User: An arginine, met by two of the binder's helices, stands out at this site on an ABC transporter ATPase from Bacteroidota.

Target: MSRVWAYIISKNLSTEELNSLKQAGINFVTGWTAHEQQLTASFEIFKDKIIIVKVNEDVTGASGCSIDKLTRFIKDAEKQFSIELLNRLLVAYKNNDDVEIVHSSKIKELLSENKISENTSVYNTSILTQSELNNWEQPLKETWLNKYLVKSN

Starting minibinder: MLTLDEAGEEAYEMLKEILEEAREDKESFYKEMEELKEELKEIAKEFDEDERNAFVLMVRDNGRFLLQQIPFDQEEFFAVLEAILEEVKQ

Predicted structure:
């Protein structure tokens, strides 16, 4: 079973910044242990917008201390790149082949302008497992964002 | 009466505290989640069906975010959360 963490990157990073972030993430997972055992882990950046960290727990499971080290790495990356990675109010949605990041407060406006709809694919970054990552796209109407859907007469 | 946003944030803070305590004493999770269920039902009492559904989805999503920080029994803890949210939705 693989354990998964996803972190939305709050702003567009330059190619240089993305390469630096990716290298830092690879360095982190390469040294990442639980109970002095190397975790079988990976670090990716999906569409330049979403960090995805995985641990294959069939080999060695993440510990509370190892999860705390991941959180520390993430908070250090926030400082290094002047970004937010732990903001629950950021939304990632699919726009053709791209991923768009907006603050949730913009969703009502985007809906009213017909730039997104109740069927727009939203990426669920609160997933816990690889199985959930395989199916992380969900229509906006099936998420908590449905509170922004206007019922008109 | 709480707005939907205020209710969601209040539920988030309650769940955060429960899960932080569970890292030190995981048996406390089950007792505290039963108490949380009753508090969420009281909060949701004045919501209509659409608001209650959105509230449940907010708590579910925030609960999964918090569960990422839990090193053990993730699936079991989430199953408990799902069960109480199903009761709150009704």
């Amino acid at each position: 079973m693989s354990r998964v963490w996803a972190y939305i990157i709050s702003k567009n990073l330059s190619t240089e910044e993305l390469n630096s972030l990716k290298q830092a993430g690879i360095n982190f997972v390469t040294g990442w242990t639980a109970h002095e055992q190397q975790l079988t882990a990976s670090f990716e950046i999906f569409k330049d917008k979403i960090i995805i960290v995985k641990v294959n727990e069939d080999v060695t499971g993440a510990s509370g201390c190892s999860i705390d080290k991941l959180t520390r790495f993430i908070k250090d990356a926030e400082k290094q790149f002047s970004i937010e990675l732990l903001n629950r109010l950021l939304v990632a949605y699919k726009n053709n082949d791209d991923v768009e990041i907006v603050h949730s407060s913009k969703i009502k406006e985007l809906l009213s302008e017909n730039k997104i709809s109740e069927n727009t694919s939203v990426y669920n970054t609160s997933i816990l497992t690889q199985s959930e990552l395989n199916n992380w796209e969900q229509p906006l109407k099936e998420t908590w964002l449905n509170k922004y859907l206007v019922k008109s007469n | 009466m709480l707005t939907l946003d205020e209710a969601g944030e209040e539920a988030y803070e309650m769940l955060k505290e429960i899960l932080e305590e569970a890292r030190e004493d995981k048996e406390s999770f089950y007792k505290e989640m039963e108490e949380l269920k009753e508090e969420l039902k009281e909060i949701a009492k004045e919501f209509d069906e659409d608001e209650r559904n959105a509230f449940v989805l907010m708590v579910r999503d925030n609960g999964r975010f918090l569960l990422q920080q839990i090193p053990f029994d993730q699936e079991e803890f989430f199953a408990v959360l799902e069960a109480i949210l199903e009761e709150v939705k009704q």

How do they fit together?

Expert: That arginine, target R88, meets binder E9 and Y12 from helix 1, and N62 and F65 from helix 3. Binder R64 and Q68 hydrogen-bond to the backbone of the target's T125–I127 loop. All structures and outcomes here are computed, with no experiment behind them.

User: If L57K is made, is the binder stronger or weaker?

Expert: Stronger, by prediction, and this candidate becomes the template. In helix 3, leucine rests against target T143 and W144. Lysine keeps those contacts and adds a hydrogen bond to the backbone of target E142, which may explain the gain.

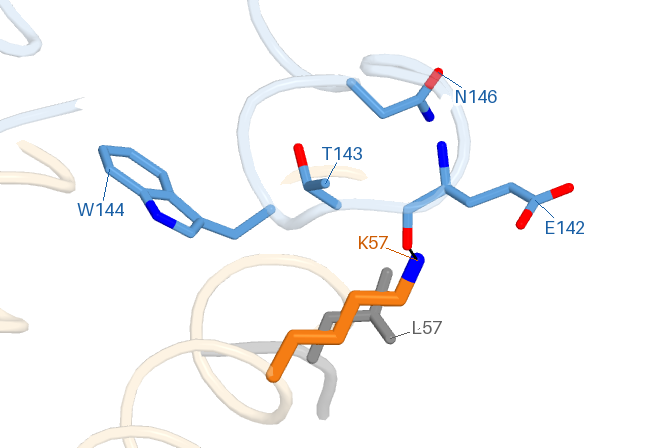
L57K beside target E142, T143 and W144, with the old side chain gray, the new one orange and target residues blue. These views use one predicted model apiece and draw its polar contacts as dashes; a bond that most other predictions lack is treated as absent in the text.

User: Does N62D bind more tightly or more loosely than the template?

Expert: Neither; predicted binding is about the same, so the template stays. This helix 3 residue trades a hydrogen bond with target R88 for a salt bridge. The cost of stripping water from a charge may cancel the attraction.

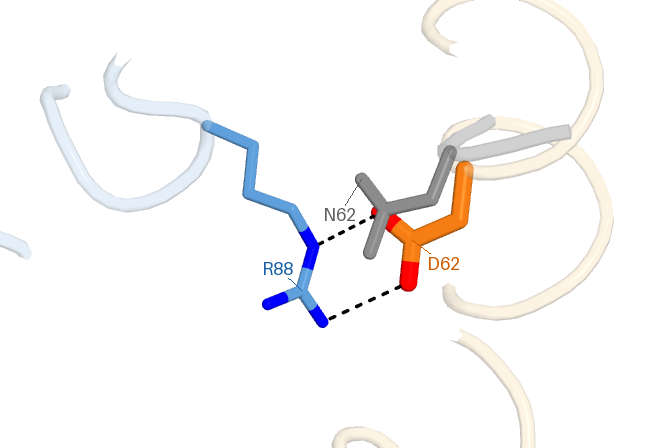
N62D beside target R88.

User: Does G8A/Q74A make it a weaker binder?

Expert: Yes, it is predicted to be weaker, and is dropped. Position 8, in helix 1, has no lasting target contact either way. In helix 4, alanine loses glutamine's light touch on target R3 and L128. Such faint contacts do not explain the decline well.

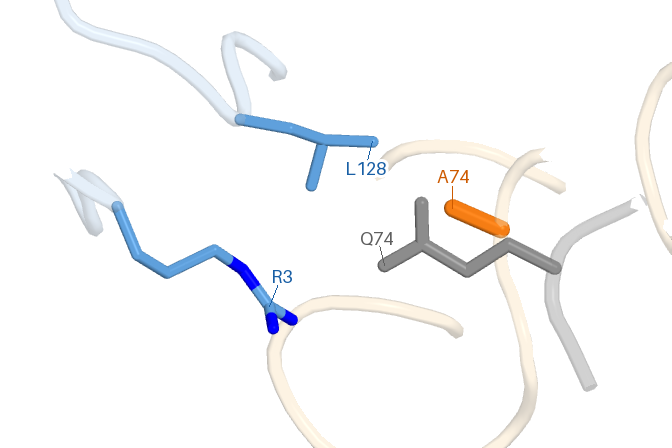
Q74A beside target R3 and L128.

User: Is the binder improved by R64E?

Expert: It appears not; predicted binding is far worse, so R64 stays. From helix 3, arginine lies against target S126 and L128, hydrogen-bonds to the S126 backbone and pairs with target E132. With glutamate, the binder cannot be placed reliably. A likely reason is that glutamate cannot donate that hydrogen bond and would repel E132.

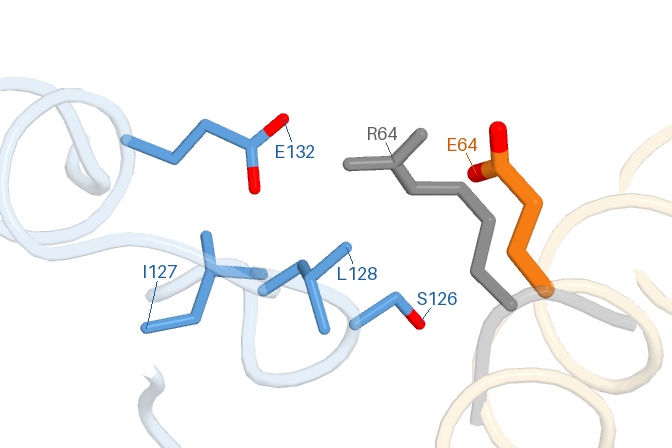
R64E beside target S126, L128 and E132.

User: With Y12R/P71A, would you call the result stronger or weaker?

Expert: Weaker, as modelled, and neither edit is kept. Position 12 in helix 1 still contacts target R88, but now sets one positive charge near another. In the loop after helix 3, proline sits against target G64 and I67, which alanine only grazes. Either change could be responsible.

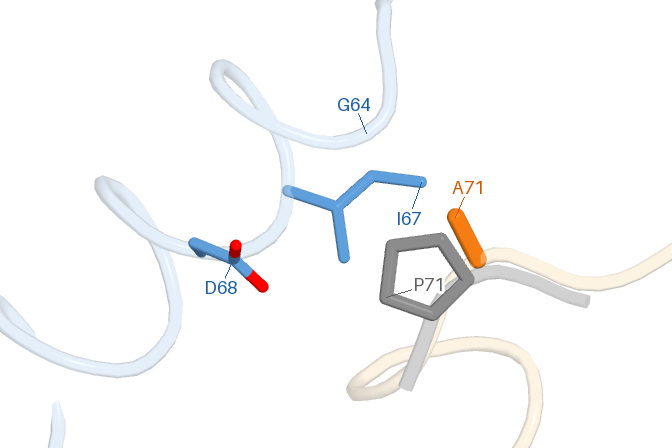
P71A beside target G64, I67 and D68.

User: Does I70M hold the target more tightly or more loosely?

Expert: More loosely, by prediction, so I70 stays. Both side chains at this loop position only brush target I67. Elsewhere, binder E51 gains a salt bridge with target K147, and binder D50 stops resting on target K151. These contacts give no clear reason for the loss.

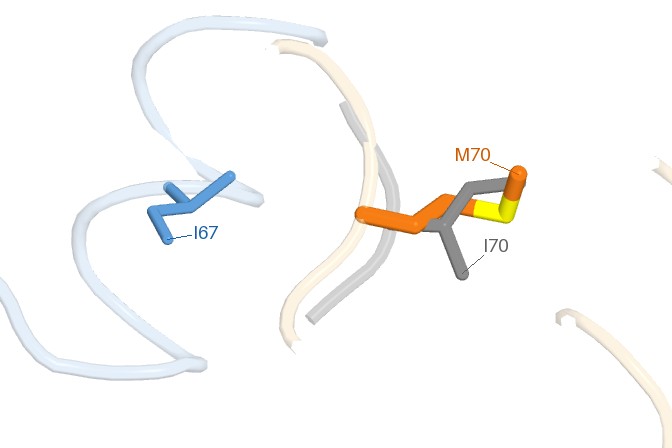
I70M beside target I67.

User: Does Q69R weaken binding?

Expert: Yes, predicted binding weakens, and the template stands. At the end of helix 3, Q69 makes a backbone hydrogen bond to target T71 and touches target L86. Arginine lies against target Y7 and L86 but loses that bond, perhaps because its bulk shifts the helix end.

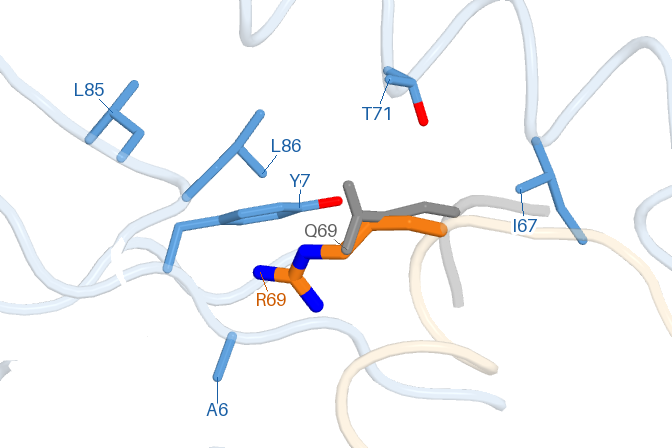
Q69R beside target Y7, T71 and L86.

User: Is the binder improved by D61N/N62D?

Expert: It appears so; predicted binding improves, and this candidate, still carrying L57K, becomes the template. In helix 3, D61 touches target S126 and makes a backbone hydrogen bond to it, whereas N61 hydrogen-bonds to S126 and rests against target W144. Binder D62 again forms a salt bridge with target R88.

Since N62D alone makes no difference, D61N seems to matter, by itself or in partnership. Plausibly, a neutral side chain sits more easily by the tryptophan and avoids having adjacent acids on the helix.

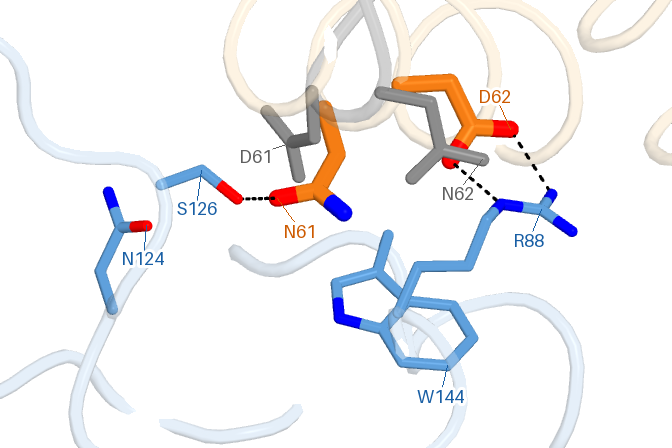
D61N/N62D beside target R88, S126 and W144.

User: If A54D/F65W is made, is the result stronger or weaker?

Expert: Neither; the prediction is comparable, and the template stays. Both edits lie in helix 3. Aspartate keeps alanine's contacts with target N146 and K147, adding a hydrogen bond to N146 and a salt bridge with target K151. Tryptophan covers target L86 and R88, as phenylalanine does. The added polar bonds may merely replace bonds to water, or the edits may offset each other.

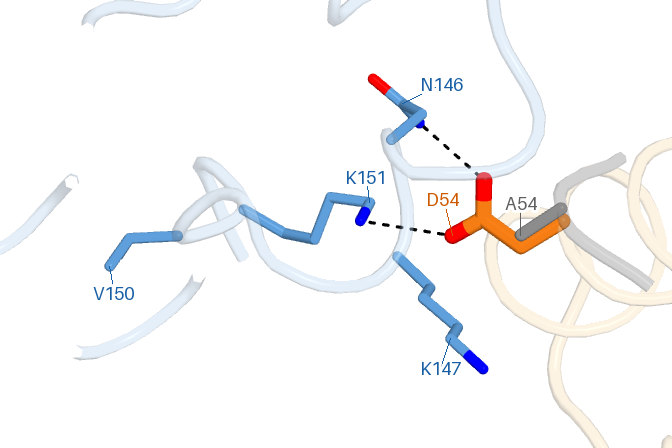
A54D beside target N146, K147 and K151.

User: Does N61D/Q68S bind more tightly or more loosely?

Expert: Far more loosely, as predicted, so it is discarded. In helix 3, Q68 lies against target W5 and hydrogen-bonds to the backbone of target T125 and I127. Serine, apparently too short to reach across, keeps only the backbone hydrogen bond with W5. Binder position 61 also loses its contact with target W144, so both edits may contribute.

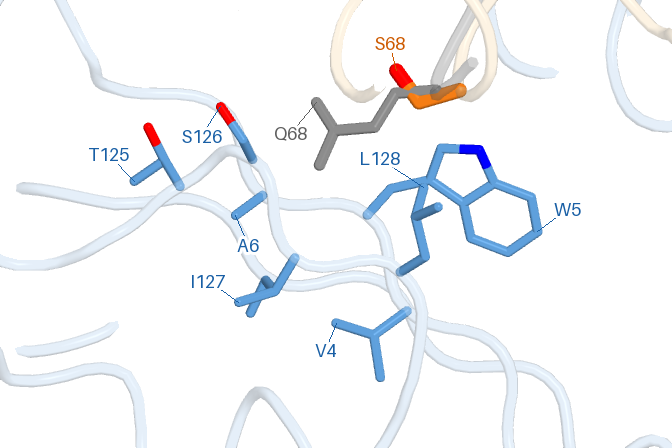
Q68S beside target W5, T125 and I127.

User: Does K57L/Q74E make it a weaker binder?

Expert: No, computed binding is about unchanged, and the template stays. Here binder K57 touches target T143 and N146 without its earlier hydrogen bond, and leucine does the same. Binder E74 keeps glutamine's contact with target L128 and adds a salt bridge to target R3. Lysine may matter less in this template, or the new bridge may compensate for its removal.

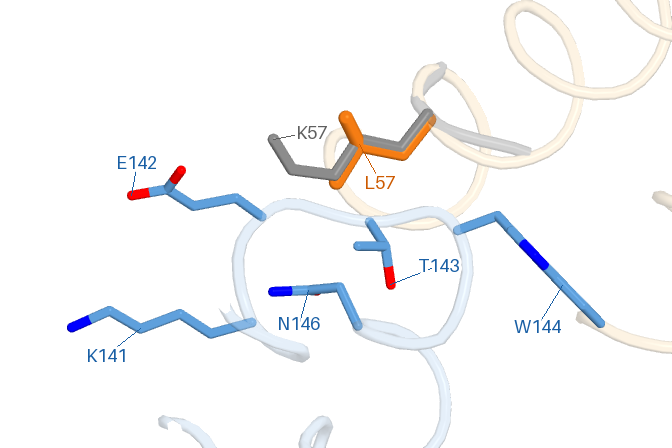
K57L beside target T143 and N146.

User: Is the binder improved by E9Y/R64Y?

Expert: It appears not; the prediction hardly moves, and neither edit is kept. In helix 1, Y9 gives up glutamate's salt bridge and only skims target R88. Binder Y64 loses arginine's hydrogen bond and salt bridge but lies across target S126, L128 and E132. This suggests that position 64 needs no positive charge if a broad ring covers the patch.

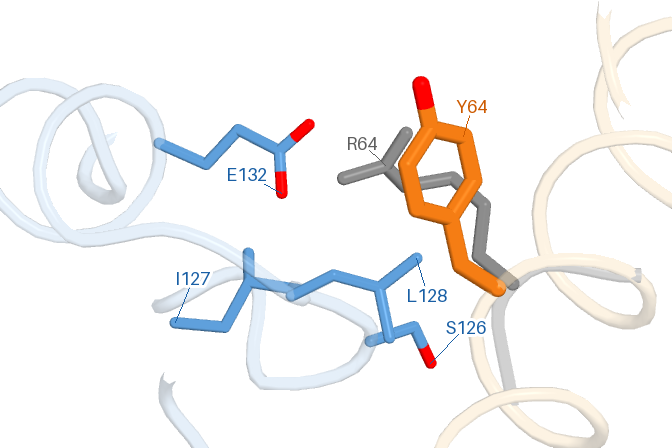
R64Y beside target S126, L128 and E132.

User: Would D5Y/D50V give a stronger or weaker binder?

Expert: A weaker one is expected, so the template stands. In helix 1, D5 pairs with target K147, which tyrosine scarcely reaches. In helix 3, position 50 touches target V150 as either residue. The lost salt bridge is a plausible cause, though neither edit is tried alone.

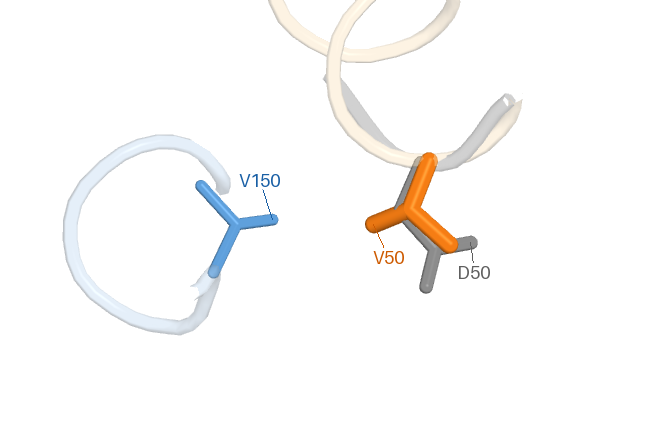
D50V beside target V150.

User: Does N61D/D62F bind more tightly or more loosely than the template?

Expert: More loosely, by prediction, and it is set aside. Binder D61 still bonds to target S126 and touches target W144, now with a hydrogen bond there too. Phenylalanine leans on target R88 and W144 but forfeits aspartate's salt bridge. That loss, the charge restored at 61, or both may be to blame.

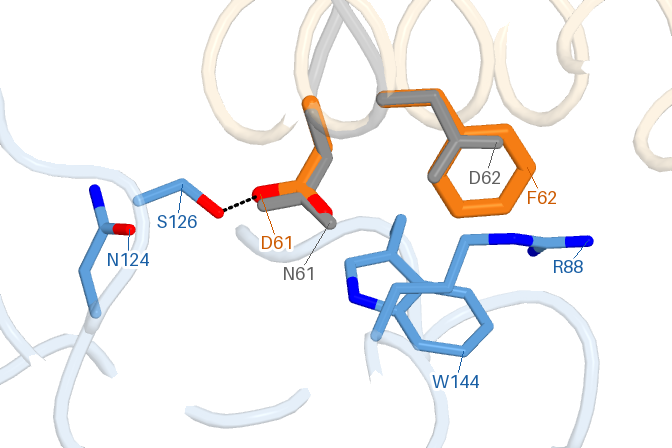
N61D/D62F beside target R88, S126 and W144.

User: Does E51Y/N61T weaken binding?

Expert: No, modelled binding is much the same, and the template stays. In helix 3, tyrosine touches target V150, as glutamate does. Threonine loses asparagine's hydrogen bond to target S126 but remains against target W144, hinting that a neutral side chain at 61 matters more than that bond.

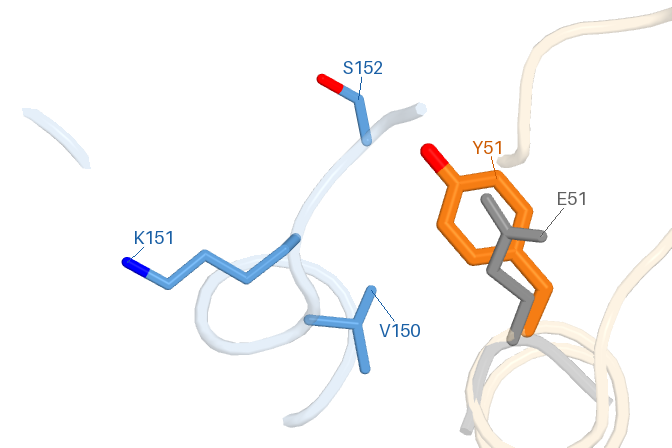
E51Y beside target V150, K151 and S152.

User: Which design is best overall?

Expert: The one carrying L57K/D61N/N62D, which has a confidently modelled interface and is predicted to bind far better than the start.

Its sequence: MLTLDEAGEEAYEMLKEILEEAREDKESFYKEMEELKEELKEIAKEFDEDERNAFVKMVRNDGRFLLQQIPFDQEEFFAVLEAILEEVKQ

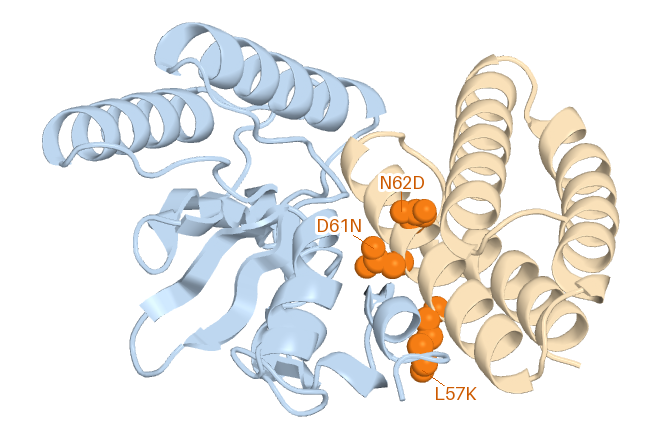
The whole complex, with the target pale blue, the binder pale orange and the L57K/D61N/N62D side chains as orange spheres.

User: What does this target want from a binder?

Expert: The predictions favor an interface carried by helix 3. Glutamine at 68 spans target W5 and the T125–I127 backbone, while arginine at 64, or apparently tyrosine, covers target S126 and E132. They favor a small neutral residue at 61 by target W144, together with aspartate at 62 facing target R88. Lysine at 57 helps at least in the starting design, and an aromatic ring at 65 covers target L86 and R88.

Around that core, they favor keeping binder Q69 and I70 and, on evidence from paired edits, D5, Y12 and P71. They argue most against glutamate at 64 and against shortening Q68 while restoring an acid at 61. Extra salt bridges do not reliably improve predicted binding.